# Reading a nanobody interface, one side chain at a time

Our target was an Xcc1710-like domain-containing protein from Pseudomonadota: MKLQPDKFDVQTISGYGPGWIGLDGEKITTSLVVGSRGQRFDWECARYSELSAAHFARLVDSGPELVLFGSGDRLRFPQPAWLQALVERRIGIETMDTAAACRTYNILAGEGRHVVAALLLESP

Our starting nanobody was this: QLQLVESGGGLVQAGGSLRLSCTASGSTLGMGWFRQGPGKEREFVAYIIRVIGTTYYADSVKGRFTISRDNAKNTLYLQMNSLKSEDTAVYYCAARDLRNLLPLVWGKGTRVTVSS

The two are predicted to dock like this:
Amino acid sequence: MKLQPDKFDVQTISGYGPGWIGLDGEKITTSLVVGSRGQRFDWECARYSELSAAHFARLVDSGPELVLFGSGDRLRFPQPAWLQALVERRIGIETMDTAAACRTYNILAGEGRHVVAALLLESP
Amino acid sequence: QLQLVESGGGLVQAGGSLRLSCTASGSTLGMGWFRQGPGKEREFVAYIIRVIGTTYYADSVKGRFTISRDNAKNTLYLQMNSLKSEDTAVYYCAARDLRNLLPLVWGKGTRVTVSS
């Protein structure tokens, strides 16, 4: 077990529910990328079918140890063609539903790991 | 490095049952089973995100297969009931090492053959 980093340096998800994620006192209702080193940006997708290699390529720039893919309200694996940038950088990806990804992110971030969560929130 | 050892494969008649085991040499973030049938690509069967306890099943096995664990033995089980010929495959244990978050680690596989 590695030592925990200073909690003031670690971004964590404060809550989640159907269609929303809580971060920094804000309720976010669109797909979100959150990283344990302060990364935060709109993932710019509203449905699993809109995902692309470009979406996943945005996740590698900070060099995380692992990407957590929250695939919405159920488990859906990413298409292999989407993962070229992760493969080139030897960055792993763990797939789960978005709520599970929020919980897993907080655990790994709290342990001082460099992780990025790409959290799909689907809308009509 | 994380090591995974599967066991429990064999020949079974359709409608029968088998239990697969996978023993891990260390702590895991997630752990589960994939399978590869003759002439087919490896496909997801069942998985557990061990740190949070969430489990997943492929639609084709839901209701027939159950993932379970024995923490004292660091062992994951797959109970396979109501087996069909379509379940014939090599079953691979896969896990993500919690220590280093390395790429998914695979076992060598255990063969399951379901005869009619």

Picture the site on the target. A strand from G92 to M96 ran through it, carrying the acidic E94. Helical residues A100, R103, T104, I107 and L108 offered a largely nonpolar surface, while loops supplied L75, F77 and the charged E65, R90, D97 and R113.

Every structure and outcome here was computed, and none was measured at the bench. Numbering is sequential along each chain, with no antibody scheme. Each candidate was built on the best design so far, the incumbent, and compared with it.

## The helical face and its surroundings

The first candidate changed I to S at position 52, where the binder's isoleucine had rested on target A100 and R103. It came out far behind in the prediction. Serine only grazed target T104 and the binder shifted, suggesting that nonpolar bulk here helped seat it.

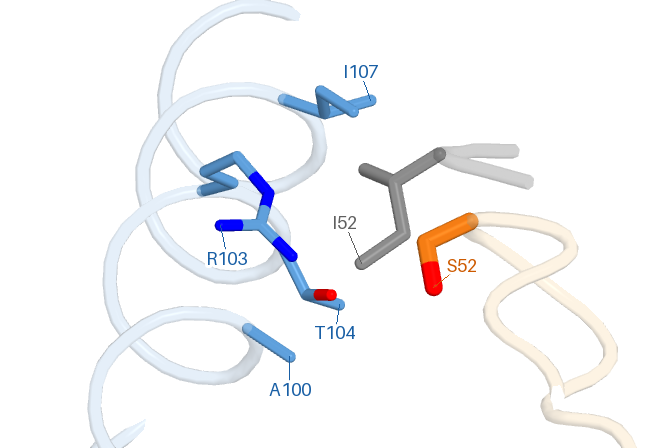
I to S at position 52 is shown with the old side chain gray, the new one orange, and target A100, R103, T104 and I107 blue. The close-ups each come from a single predicted structure, whose polar contacts are dashed; the text follows the consensus of the predictions, so the two can differ.

Next came V to I at position 51 with L to A at position 98. The valine had brushed target T104 and I107, and the leucine's backbone had hydrogen-bonded to target R113. The modelled interface deteriorated. Isoleucine reached target I107 and L108, but alanine made no lasting contact, a loss that may have outweighed the gain.

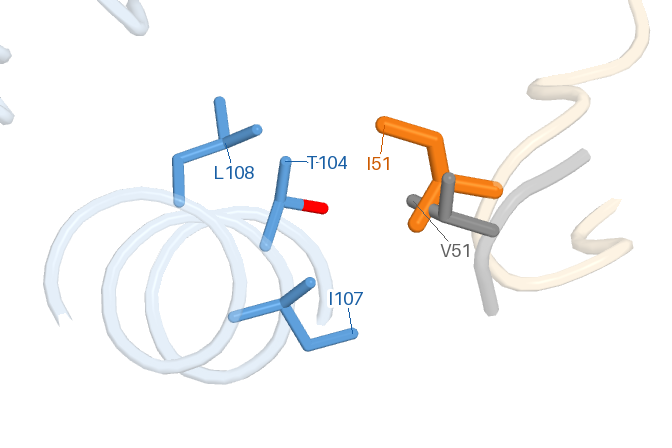
V to I at position 51 is shown with target T104, I107 and L108.

Another candidate combined V to W at that lightly engaged position 51 with T to Y at position 54, whose threonine had hydrogen-bonded to target R103. The prediction put it far behind. Tryptophan met target L66, E94 and L108, and tyrosine still bonded to R103, but the binder moved and its I52 lost its packing. The large rings probably could not both fit the original arrangement.

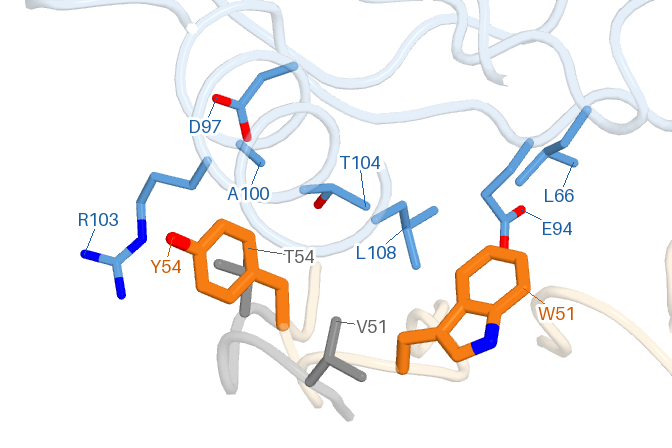
V to W at position 51 and T to Y at position 54 are shown with target residues including L66, E94, R103 and L108.

Then R to K at position 96 accompanied R to I at position 99. Binder R96 had touched target L66, formed a salt bridge with E94 and bonded to the backbone of I93; binder R99 had bonded through its backbone to target R113. This pair came out behind. Lysine kept only packing against E94, isoleucine skimmed target R90, and binder L98 also lost its bond to R113. Either mutation could have been responsible.

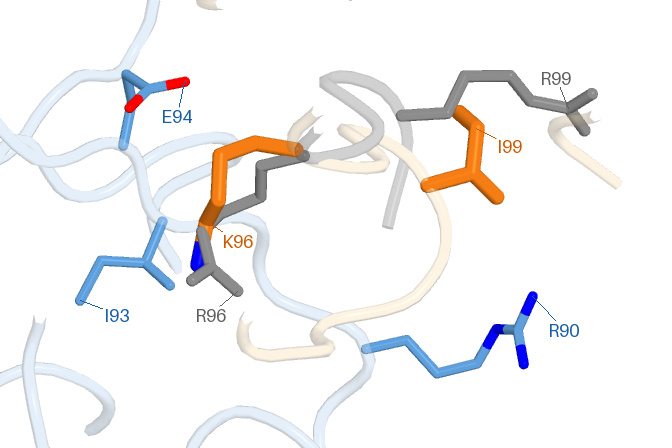
R to K at position 96 and R to I at position 99 are shown with target R90, I93 and E94, the old binder overlaid on the new pose.

What about I to W at position 52 with Y to H at position 56? The isoleucine had lain against the target's helix, while the tyrosine had covered target L75 and M96 and hydrogen-bonded to D97. The modelled interface deteriorated sharply. The binder could not be placed reliably, so there were no contacts to explain why.

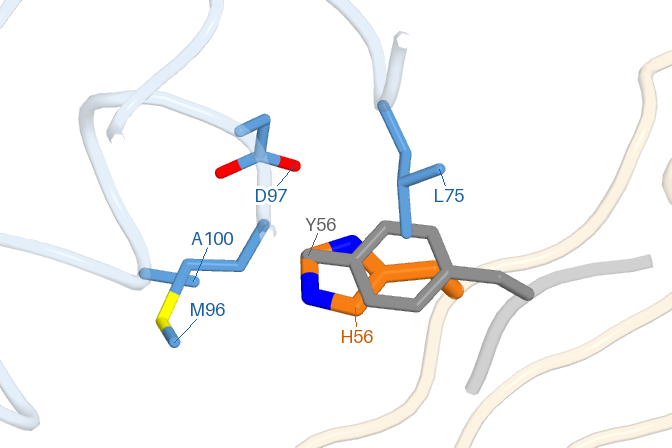
Y to H at position 56 is shown with target L75, M96, D97 and A100.

I to A at position 52 changed only the residue facing target A100 and R103. It finished far behind in the prediction. Alanine scarcely reached target T104 and I107. Taken with serine, this suggested that the position needed size as well as nonpolar character.

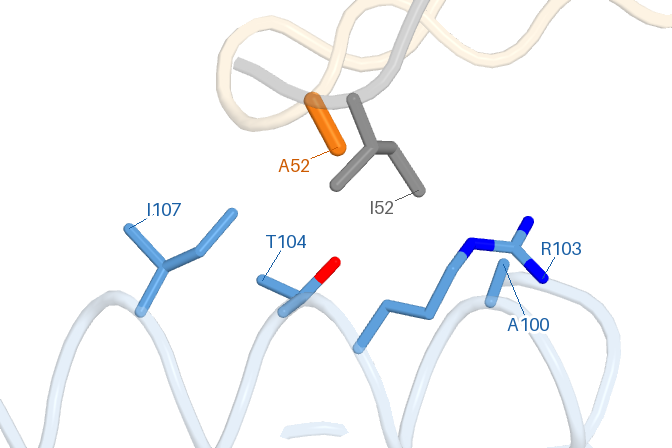
I to A at position 52 is shown with target A100, R103, T104 and I107.

## Along the strand from target I93 toward D97

Still on the starting design, Y to K at position 47 came with R to S at position 96. Both old residues had engaged target E94, tyrosine by a hydrogen bond and arginine by a salt bridge. The modelled interface improved, and this candidate became the incumbent. Lysine formed a salt bridge with target E94, bonded to the backbone of T95 and leaned on F77, while serine hydrogen-bonded to E94. Moving the positive charge may have helped, though the pair alone could not settle that.

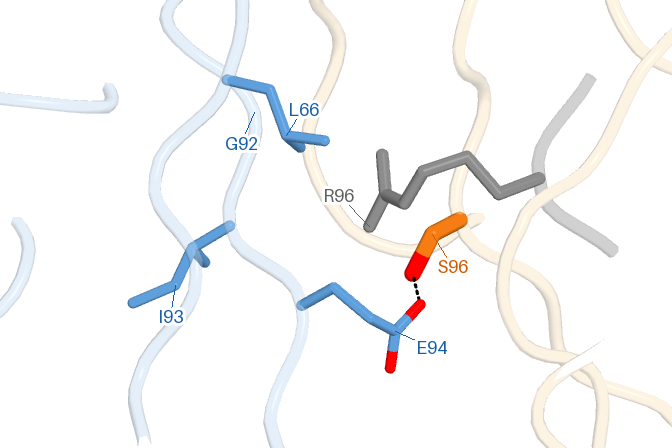
R to S at position 96 is shown with target L66, G92, I93 and E94.

K to Y at position 47 then exchanged that lysine, paired with target E94, for the original residue. The candidate fell behind in the prediction. Tyrosine lay against target L75 and F77 and hydrogen-bonded to E94, but the salt bridge and the bond to T95 were gone. This isolated the lysine's benefit, which probably came from those polar contacts.

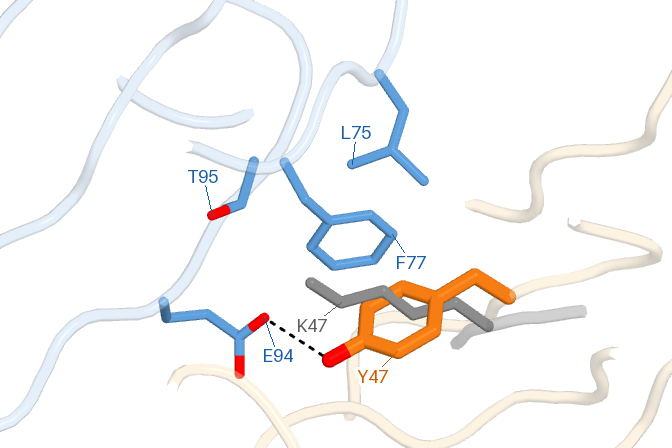
K to Y at position 47 is shown with target L75, F77, E94 and T95.

Y to H at position 56 now appeared alone, replacing the ring that covered target L75, M96 and D97. The modelled interface deteriorated. Histidine preserved the hydrogen bonding to D97 but no longer packed against it, so the smaller ring perhaps filled the space less well.

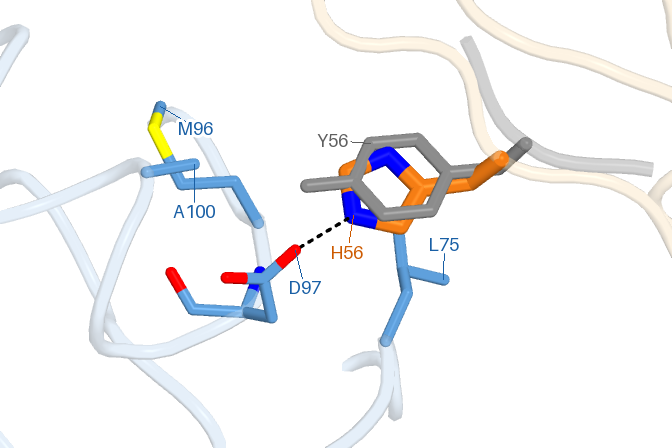
Y to H at position 56 is shown beside target L75, M96, D97 and A100.

S to R at position 96 replaced the serine bonded to target E94. This came out ahead in the prediction and was carried forward. Arginine regained its salt bridge to E94, its bond to the target's I93 backbone and its contact with L66. Apparently the glutamate favored positive partners at both binder positions, and the earlier gain had come despite the serine.

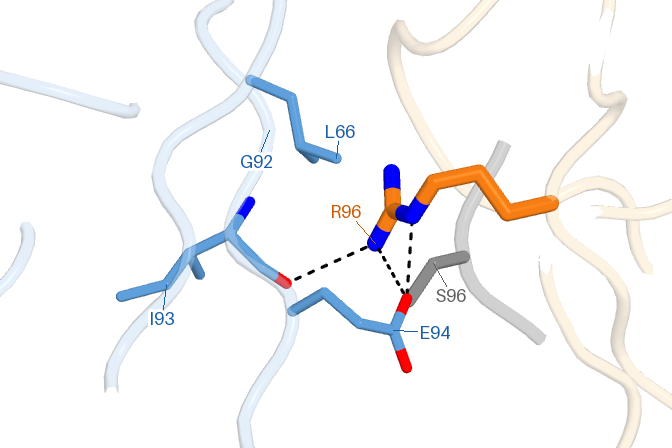
S to R at position 96 is shown with target L66, G92, I93 and E94.

## The flanks of the strand

With binder K47 and R96 in place, T to P at position 54 altered the hydrogen-bond partner of target R103. The modelled interface deteriorated greatly. Proline touched target A100 but had no hydroxyl to offer R103, and its rigid ring may also have strained the binder's loop.

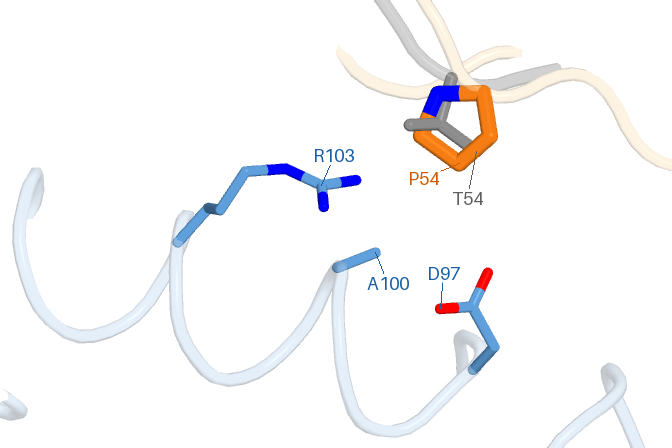
T to P at position 54 is shown with target D97, A100 and R103.

Y to G at position 56 returned to the tyrosine over target L75, M96 and D97. The prediction placed it far behind. Glycine made only a glancing contact with L75, and losing packing and hydrogen bonding together was the likely cost.

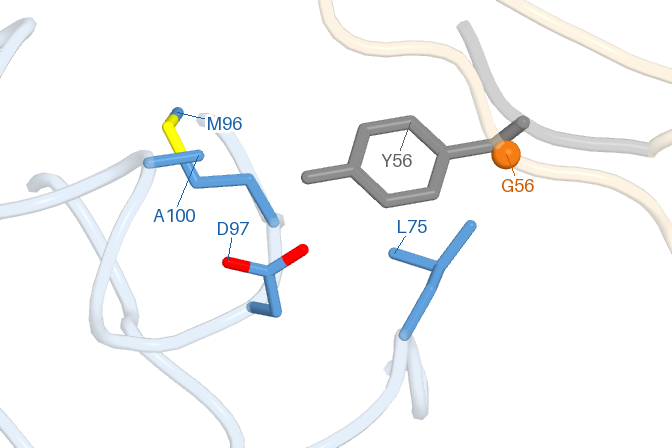
Y to G at position 56 is shown with target L75, M96, D97 and A100.

L to Y at position 101 changed a leucine nestled among target E65, L66 and R113. This candidate came out behind. Tyrosine kept those neighbors and even added a hydrogen bond to R113, so the contacts did not explain the result.

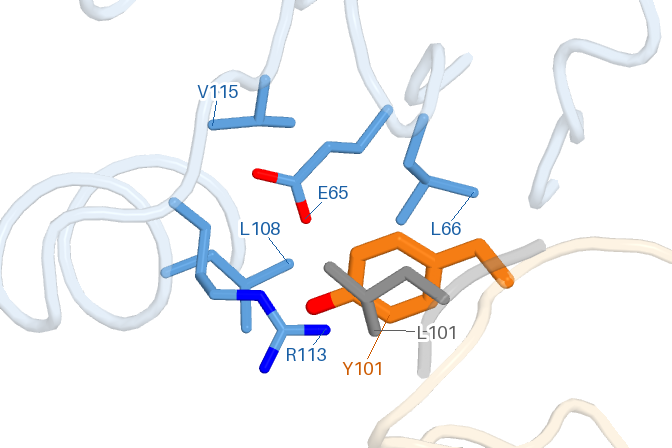
L to Y at position 101 is shown with target residues including E65, L66 and R113.

Y to L at position 56 arrived with R to Q at position 99; the old residues had bonded to target D97 and R113, respectively. The modelled interface deteriorated markedly. Glutamine retained the backbone bond to R113, whereas leucine held target L75 and M96 but let go of D97. That pointed toward position 56 without clearing the glutamine.

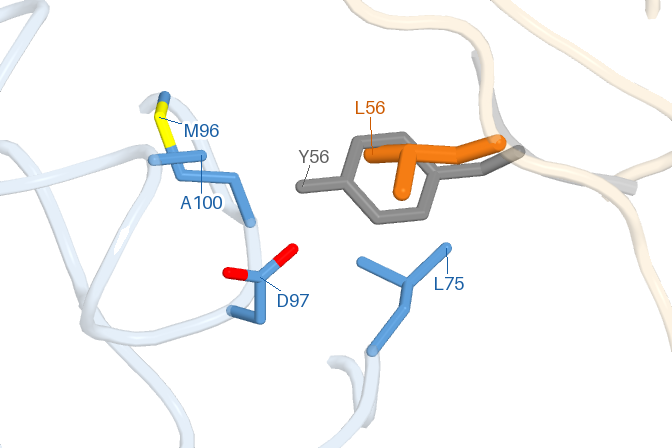
Y to L at position 56 is shown with target L75, M96, D97 and A100.

The same R to Q at position 99 then joined I to L at position 49, where isoleucine had touched target E94 and M96. The pair landed far behind in the prediction. The bond to target R113 survived, but leucine kept only M96, and binder Y56 stopped packing against target D97. These modest changes hardly explained so large a drop, and glutamine, never tested alone, remained a suspect.

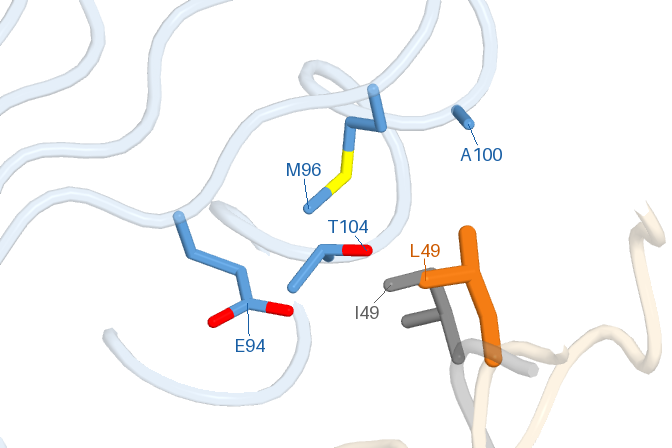
I to L at position 49 is shown with target E94, M96, A100 and T104.

T to F at position 54 revisited the threonine bonded to target R103. The modelled interface deteriorated. Phenylalanine lay against target A100 and R103, but that packing apparently did not make up for a compact hydrogen-bonding side chain.

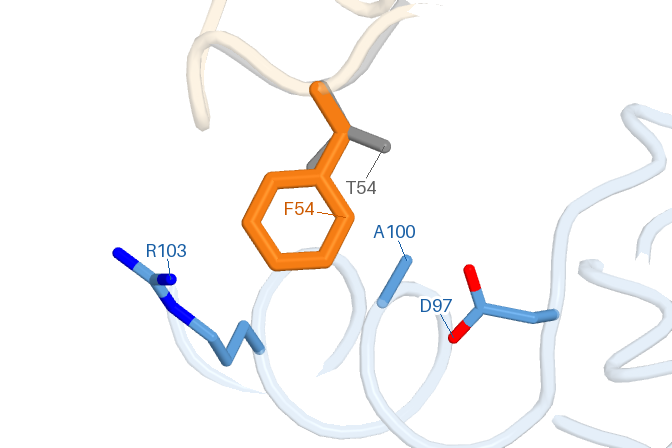
T to F at position 54 is shown with target D97, A100 and R103.

## The target loops at E65, R90 and R113

R to V at position 50 was paired with L to R at position 102. The old arginine had no persistent partner on the target, and the leucine had just brushed target E65 and R90. This candidate came out ahead in the prediction and became the incumbent. Binder R102 settled against E65 and hydrogen-bonded to the backbone of R90, while valine stayed unengaged. A long, positive side chain plausibly suited the nearby glutamate, although neither mutation was tested separately.

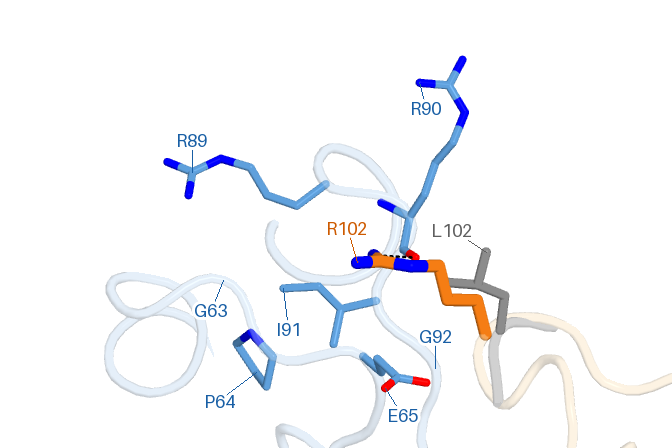
L to R at position 102 is shown with target residues including E65 and R90.

L to I at position 98 changed a residue whose backbone bonded to target R113. The prediction came out about level, so the incumbent stayed. Isoleucine made the same bond, as one might expect when similar side chains are exchanged at a backbone contact.

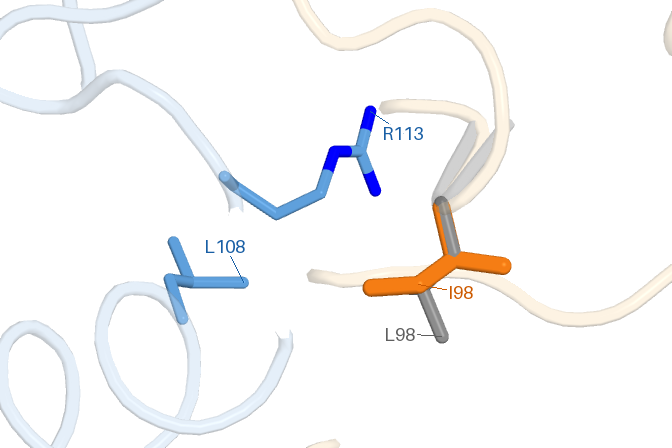
L to I at position 98 is shown with target L108 and R113.

## The whole interface

The best design carried Y to K at position 47, R to V at position 50 and L to R at position 102. It came out far ahead of the start in the prediction, with a confidently modelled interface.

Its sequence was: QLQLVESGGGLVQAGGSLRLSCTASGSTLGMGWFRQGPGKEREFVAKIIVVIGTTYYADSVKGRFTISRDNAKNTLYLQMNSLKSEDTAVYYCAARDLRNLRPLVWGKGTRVTVSS

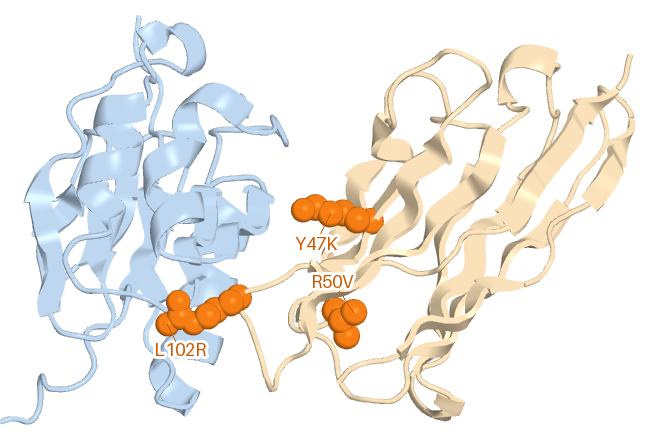
The final complex is shown with the target pale blue, the binder pale orange, and side chains that differ from the start as orange spheres.

So what did this target want? The predictions favored positive charge around target E94, supplied by binder K47 and R96, each also bonding to the strand's backbone. They favored a substantial aliphatic residue at binder position 52 against the helix, a compact hydrogen-bonding threonine at 54, and tyrosine at 56 to cover target L75 and M96 while bonding to D97. Near target E65, they preferred leucine to tyrosine at binder position 101, and favored arginine at 102, at least alongside valine at 50.

They argued against shrinking binder positions 52 or 56, putting proline or phenylalanine at 54, or placing large rings at 51 and 54 together. Added contacts did not by themselves improve the prediction, especially when established ones were lost in the exchange.